The starting design is a nanobody that lies across a strand and the neighbouring helices of its target, a RelE/StbE family mRNA interferase toxin from a type II toxin-antitoxin system of candidate-phyla bacteria.

Target sequence: MMNIRFHKNFEKQYKKLKKREQKKVQERLELFLKNPFNSQLNNHSLKGRYTDYRSINITGDLRAIYKFISEEECIFVVVDSHSNLYS

Starting nanobody: QLQLVESGGGLVQAGGSLRLSCTASRLVLIMGWFRQGPGKEREFVASISWSSGTTYYADSVKGRFTISRDNAKNTLYLQMNSLKSEDTAVYYCATGNSDEALRGRIPGSLYWGKGTRVTVSS

Predicted complex (target, then binder):
């Protein structure tokens, strides 16, 4: 079972999202809890300055970035649009 | 750091009602209620999922207690109706990463509040 933590930056960004986007984050993180590698999440490793981090899809544009702290624990650090993350 | 603050406990006569509240200081996914009666082990009462609002209840409280959650206020509620002396306990708010962990079916990390005391007099 995977334990999830939230970095304060993730919480700050989450609070700024529209209600519809917040609902989608909730749904995707609950899906992540059941199966982190469900194909709908497009869970994949990142490179460059995000080495050791992973991404999941929230919407077509919105992404959540996280890393493993241990085999059973991860921390979500960013939720932002794909364009803002990789511009 | 995460803090869970319960409120709403007190003394009530059997057949009465109370409403408990719990506010979380940080974003949490799954929230639930546990209780510990005098001389007993802590037991699960109810839980509710973050996104779907799916609820689960211990058999001993089904039909009498209603769990709900206000995600905008980061607050968990427990409406307790038709209270019995057996409901006397310290009620704890808890958070976890799965409904199964809260119900004790899958071991996991749980974080607990300090509790609020409910006393049901006959």
């Amino acid at each position: 079972m995977m334990n999830i933590r939230f970095h304060k930056n993730f919480e700050k960004q989450y609070k700024k999202l529209k209600k519809r986007e917040q609902k989608k984050v909730q749904e995707r993180l609950e899906l992540f809890l059941k199966n982190p590698f469900n194909s709908q999440l497009n869970n994949h490793s990142l490179k460059g300055r995000y080495t050791d981090y992973r991404s999941i899809n929230i919407t077509g544009d919105l992404r959540a970035i996280y890393k493993f702290i241990s085999e059973e624990e991860c921390i979500f650090v960013v939720v932002d649009s794909h364009s803002n993350l990789y511009s | 750091q995460l803090q869970l603050v319960e409120s709403g406990g007190g003394l009530v006569q059997a057949g009465g009602s109370l409403r408990l509240s719990c506010t979380a200081s940080r974003l949490v996914l799954i929230m639930g209620w546990f209780r510990q009666g005098p001389g007993k082990e802590r037991e699960f009462v109810a839980s509710i999922s973050w996104s779907s609002g799916t609820t689960y209840y211990a058999d001993s409280v089904k039909g009498r207690f209603t769990i709900s959650r206000d995600n905008a206020k980061n607050t968990l509620y427990l409406q307790m109706n038709s209270l019995k002396s057996e409901d006397t306990a310290v009620y704890y708010c808890a958070t976890g990463n799965s409904d199964e962990a809260l119900r004790g079916r899958i071991p996991g990390s749980l974080y607990w509040g300090k509790g609020t005391r409910v006393t049901v007099s006959s």

All structures and outcomes here are computed rather than measured, with each effect on binding a computational prediction from how a model scores the interface. Residues are numbered sequentially along each chain, without an antibody numbering scheme.

The binder's Arg26 forms a salt bridge with target Glu11 and a hydrogen bond to the backbone of target Phe6, while lying against the similarly charged Lys8. Binder Leu27, Leu29 and Trp50 cover a largely hydrophobic patch that includes the target's Ile4, Phe6, Phe10, Tyr14, Leu29 and Leu33. Binder Ser51 hydrogen-bonds to target Glu30, and binder Asn97 to the backbone of target Ile4.

Round 1 changes binder Leu27 to Phe, and the result is far inferior by the score. The leucine nestles among target Phe6, Phe10, Glu11 and Tyr14, whereas the variant cannot be placed reliably on the target. A rigid ring may fit this site poorly, even though it is also hydrophobic.

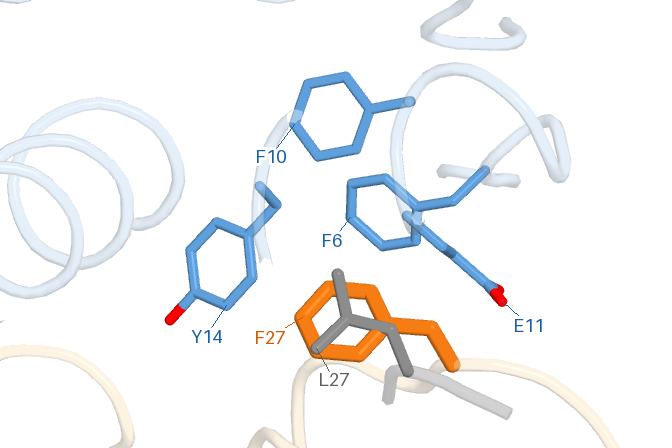
Leu27 to Phe beside target Phe6, Phe10, Glu11 and Tyr14, with the old side chain gray, the new one orange and target residues blue. Here and below, any dashes link polar atoms that lie close in one sampled model; the discussion ignores those that don't recur across predictions.

In round 2, binder Ser49 to Arg is expected to reduce affinity sharply. The serine only grazes target Glu30. An arginine might seem a natural partner for that acid, but no dependable binding arrangement emerges, perhaps because there is too little room for so long a side chain.

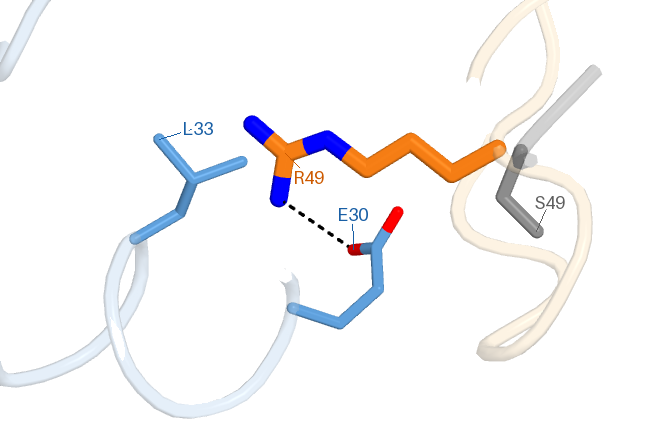
Ser49 to Arg, with target Glu30 and Leu33.

Round 3 combines Ser98 to Thr and Ser109 to Arg in the binder, a pair that is inferior by the score. Both serines brush target Met1, and Ser109 also just reaches target Asn3. The variant's placement is uncertain, and neither replacement can be singled out. The starting design remains the best design so far.

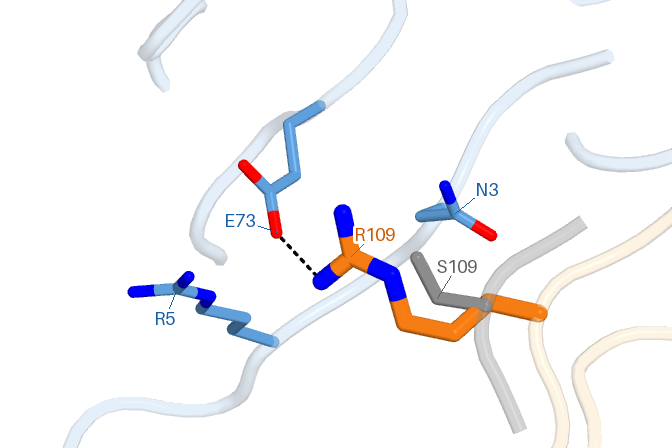
Ser109 to Arg, with target Asn3, Arg5 and Glu73.

Round 4 changes binder Arg26 to Gly and Asp99 to Leu, which together are expected to enhance affinity greatly. Glycine gives up all of the arginine's contacts, including the salt bridge, but also removes a positive charge from beside target Lys8. Where Asp99 has no lasting contact, Leu99 rests against target Leu33 and Lys34, whose aliphatic carbons suit a nonpolar partner.

The nanobody also shifts. Its Val28 backbone gains a hydrogen bond to target Gln26, and its Ser52 bonds to target Glu30. Meanwhile, its Leu27 leaves target Phe10 and Glu11, and its Trp50 leaves target Tyr14. Less repulsion, a more flexible loop and new hydrophobic contact could all contribute. Both replacements are carried forward.

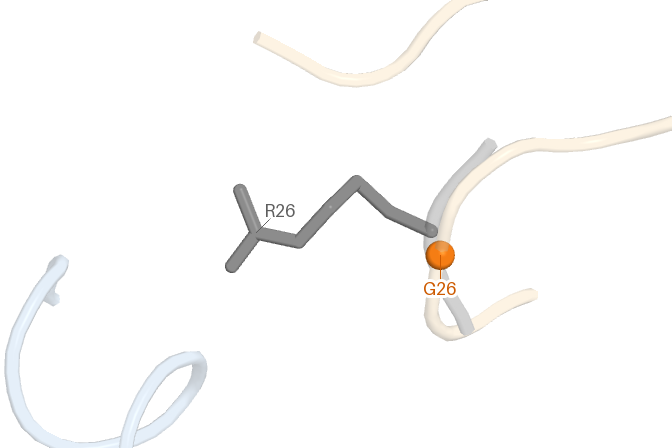
Arg26 to Gly, with the old binder laid onto the new pose and no target residue close enough to draw.

Binder Glu100 to Tyr, in round 5, leaves predicted affinity about the same. Either side chain touches only target Met1, so the ring finds no additional partner. Glu100 stays.

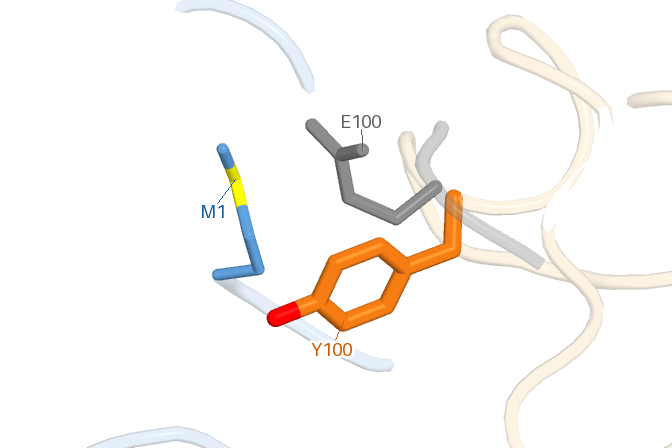
Glu100 to Tyr, with target Met1.

Round 6 changes binder Pro107 to Arg, and this variant is superior by the score. Neither residue keeps contact with the target, so direct interactions do not explain the gain. Elsewhere, binder Ser49 gains a hydrogen bond to target Glu30, and binder Leu29 parts from target Leu33. Removing proline's backbone constraint may let the loop settle differently. Arg107 joins the best design so far.

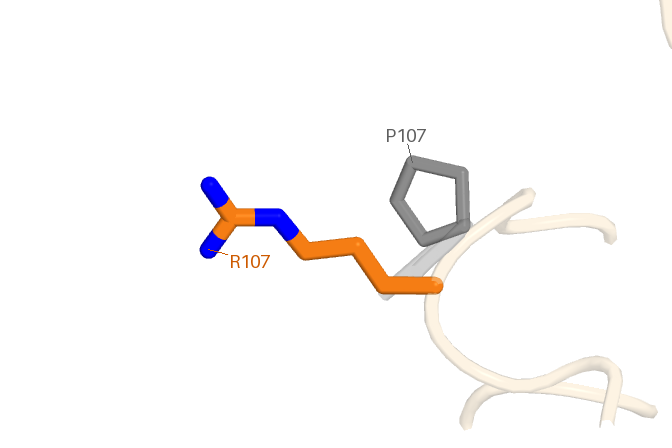
Pro107 to Arg, with no target residue near enough to show.

In round 7, binder Gly26 to Arg together with Ser51 to His is expected to reduce affinity greatly. Arg26 recovers its salt bridge with target Glu11, along with its closeness to target Lys8, and His51 adds contact with target Gln26. The nanobody shifts, losing the hydrogen bond from its Val28 to target Gln26 and the one between the backbones of its Asn97 and target Ile4. Those bonds may be worth more than the salt bridge, though this round alone cannot separate the two replacements.

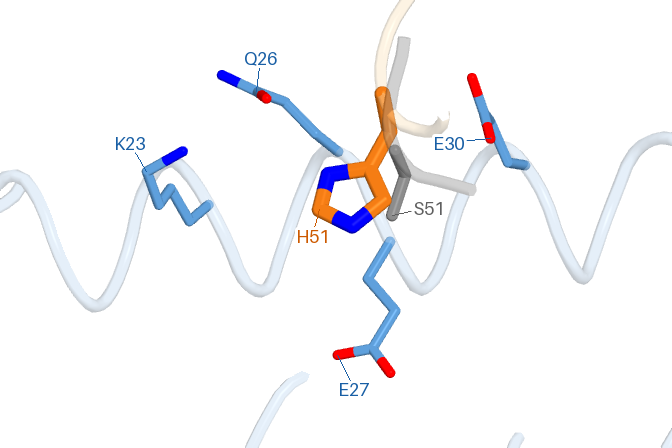
Ser51 to His, with target Lys23, Gln26, Glu27 and Glu30.

Round 8 tries binder Leu27 to Phe on the best design so far, and by the score it is far inferior. The ring keeps leucine's contacts with target Phe6 and Tyr14 and also reaches target Leu29. Although binder Trp50 and Ser51 gain contacts, hydrogen bonds from binder Val28 to target Gln26 and from binder Ser52 to target Glu30 disappear. The extra bulk seems to disturb nearby polar interactions.

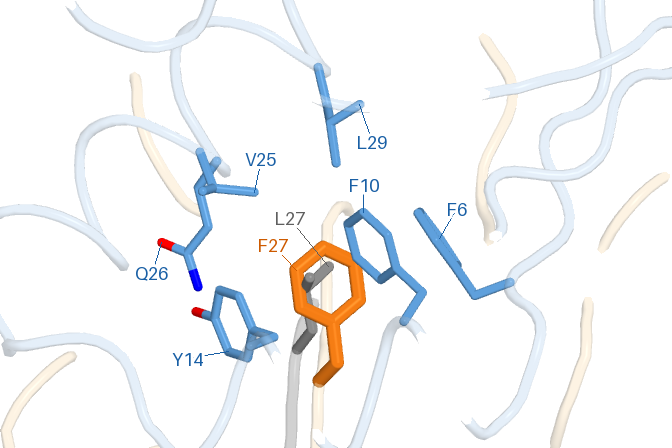
Leu27 to Phe among target Phe6, Phe10, Tyr14, Val25, Gln26 and Leu29.

With binder Leu99 to Val in round 9, a large reduction in affinity is expected. Leucine here touches target Met1 and Leu33, while valine holds no consistent contact. A few contacts form elsewhere, but binder Ser49 loses its bond to target Glu30, and binder Asn97 its backbone pairing with target Ile4. Valine is nonpolar too, which suggests that leucine's reach matters.

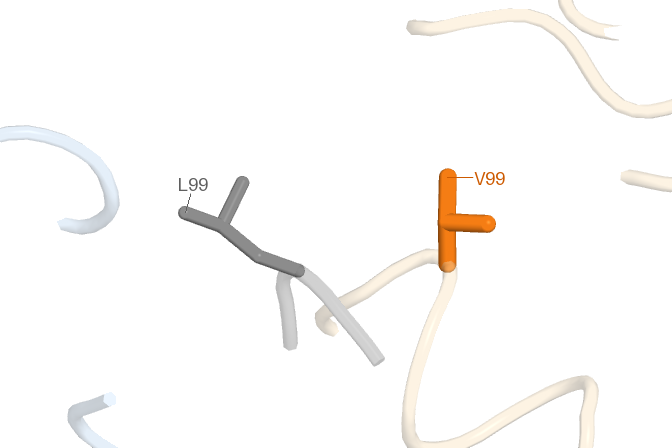
Leu99 to Val, with the old binder superimposed on the new pose and no target residue within drawing range.

Round 10 makes the binder replacement Ser51 to His alone, and it is roughly level by the score. Histidine keeps the backbone hydrogen bond to target Glu30 and leans on target Gln26 and Glu27, while binder Val28 and Ser49 lose their hydrogen bonds. Ser51 is retained. This tolerance points to Arg26, alone or in combination, as the likely problem in round 7. It also shows that losing the Val28 bond need not be costly.

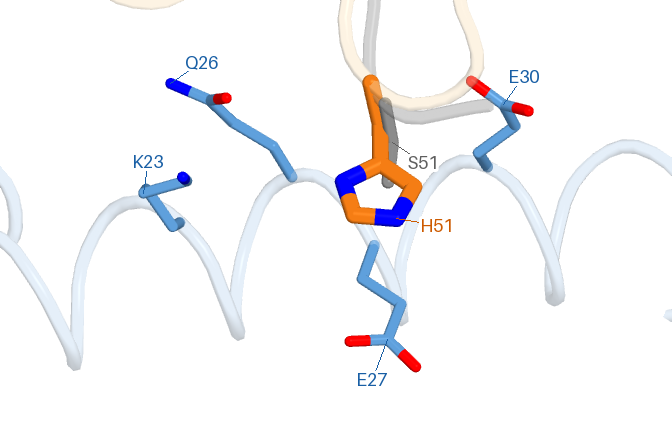
Ser51 to His beside target Lys23, Gln26, Glu27 and Glu30.

In round 11, binder Ser109 to Tyr is expected to enhance affinity. Neither side chain has a persistent partner on the target, and the only new contact is between binder Leu29 and target Gln26. The effect is presumably indirect, and the contacts leave its cause unclear. Tyr109 is carried forward.

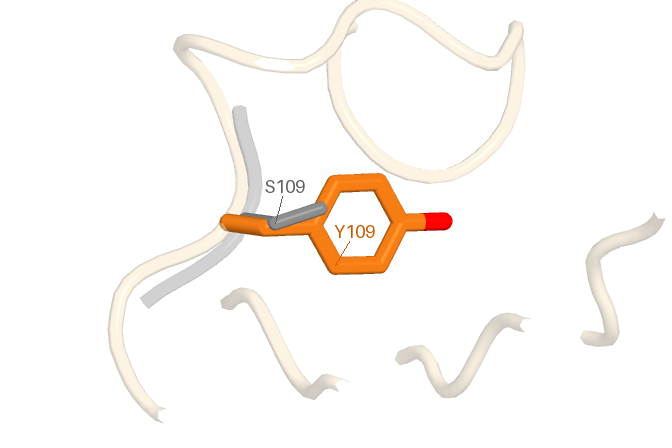
Ser109 to Tyr, with no target residue close enough to appear.

Round 12 changes binder Leu27 to Phe with Tyr109 in place, giving a variant inferior by the score. Beyond target Phe6 and Tyr14, the ring now touches target Gln26 and Leu29, while binder Val28 and Leu29 both lose their hold on Gln26. The larger residue appears to gain contacts at its neighbours' expense.

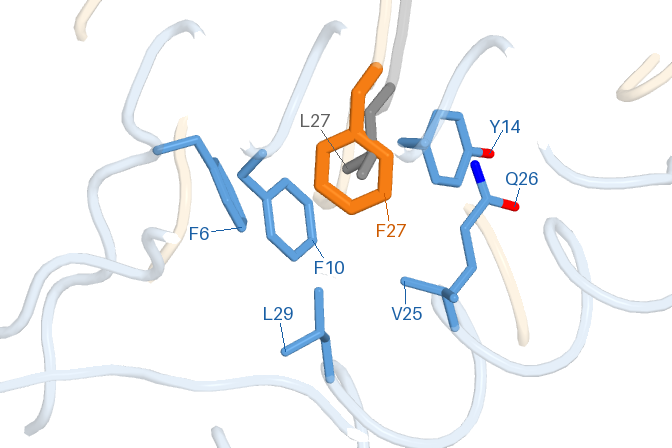
Leu27 to Phe, with target Phe6, Phe10, Tyr14, Val25, Gln26 and Leu29.

Round 13 pairs binder Asn97 to Trp with Ser98 to Tyr, and predicted affinity falls steeply. Trp97 keeps the backbone pairing with target Ile4 and meets target Phe6, but lacks asparagine's side-chain hydrogen bond to the Ile4 backbone. Tyr98 spreads over target Met1, Met2 and Asn3, where serine touches only Asn3. Among other changes, binder Leu29 leaves target Phe6 and binder Leu99 leaves target Leu33. Together, the two rings may crowd out better-fitting contacts.

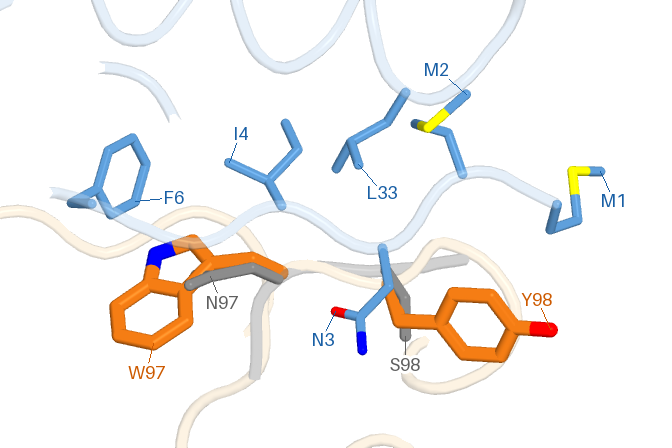
Asn97 to Trp and Ser98 to Tyr, with target Met1, Met2, Asn3, Ile4, Phe6 and Leu33.

Binder Ser51 to Thr and Leu99 to His, in round 14, are jointly inferior by the score. Thr51 adds contact with target Gln26 and a side-chain hydrogen bond to target Glu30, but binder Ser52 loses its own. His99 touches target Met1 in place of Leu33 and Lys34. Losing that nonpolar contact is a plausible cause, in line with round 9, although threonine may share responsibility.

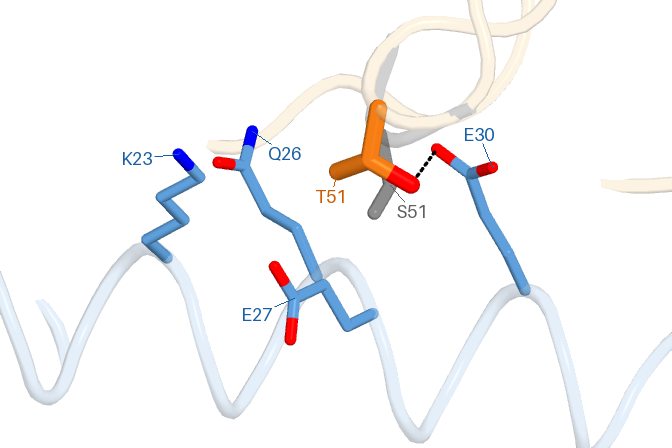
Ser51 to Thr, with target Lys23, Gln26, Glu27 and Glu30.

Round 15 changes binder Leu27 to Phe and Asn97 to Phe, which is expected to reduce affinity. Phe27 again extends to target Gln26 and Leu29. Phe97 keeps the backbone pairing with target Ile4 and adds contact with target Phe6, but its ring cannot supply asparagine's hydrogen bond. Binder Leu29 trades target Phe6 for Glu30 and Leu33. The added hydrophobic contact apparently fails to make up for what is lost, and each replacement's share is unknown.

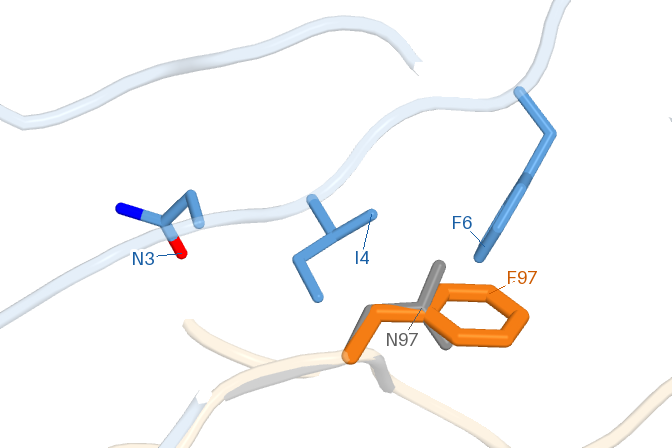
Asn97 to Phe, with target Asn3, Ile4 and Phe6.

In round 16, binder Ser52 to Tyr makes little difference to expected affinity. Tyrosine keeps the backbone hydrogen bond to target Glu30 and exchanges serine's side-chain bond for contact with target Glu27 and Glu30. The trade appears even, and Ser52 stays.

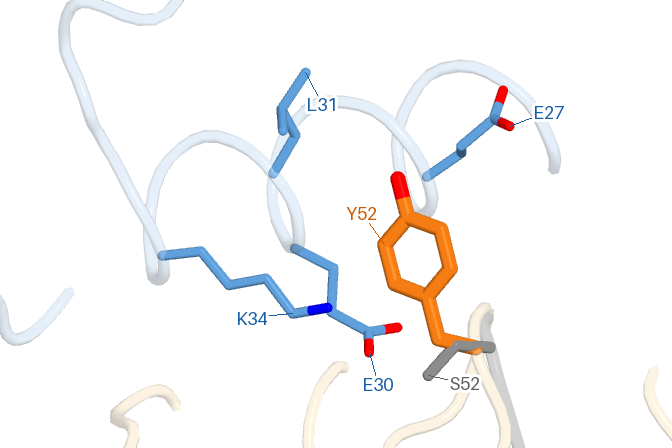
Ser52 to Tyr, with target Glu27, Glu30, Leu31 and Lys34.

The best design overall is the one from round 11, carrying Arg26 to Gly, Asp99 to Leu, Pro107 to Arg and Ser109 to Tyr. It is far superior to the start by the score, and its interface is predicted with confidence.

Final nanobody: QLQLVESGGGLVQAGGSLRLSCTASGLVLIMGWFRQGPGKEREFVASISWSSGTTYYADSVKGRFTISRDNAKNTLYLQMNSLKSEDTAVYYCATGNSLEALRGRIRGYLYWGKGTRVTVSS

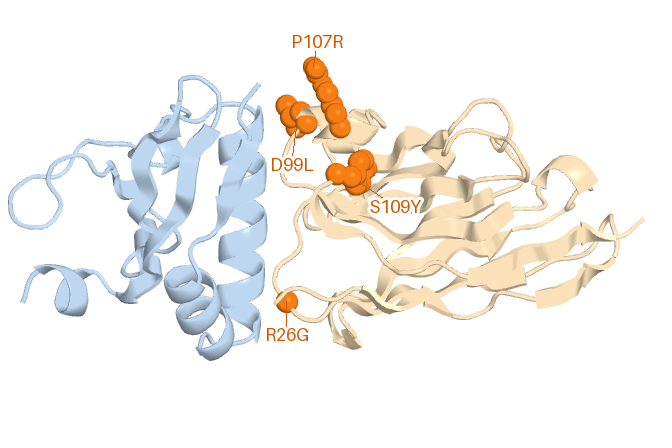
The whole final complex, with the target pale blue, the binder pale orange and side chains that differ from the start as orange spheres.

Against this target, the predictions favor leucines on the hydrophobic surface: binder Leu27 against target Phe6 and Tyr14, binder Leu29 against target Phe6, Gln26 and Leu29, and binder Leu99 against target Leu33 and Lys34. Around them, they favor compact hydrogen-bonding residues, with binder Asn97 paired to the backbone of target Ile4 and binder Ser49, Ser51 and Ser52 gathered around target Glu30. Binder His51, Tyr52 and Tyr100 are each tolerated without benefit. Away from direct contact, the predictions prefer Arg107 and Tyr109 in the binder, along with Gly26 in the company of Leu99.

In the binder, they argue against phenylalanine at 27, arginine at 49 and the shorter valine at 99. On the less certain evidence of paired replacements, they also disfavor arginine at 26, polar residues at 99 and aromatic rings at 97 and 98. Overall, the modelled interface rewards side chains that fit alongside their neighbours more than those that simply touch more of the target.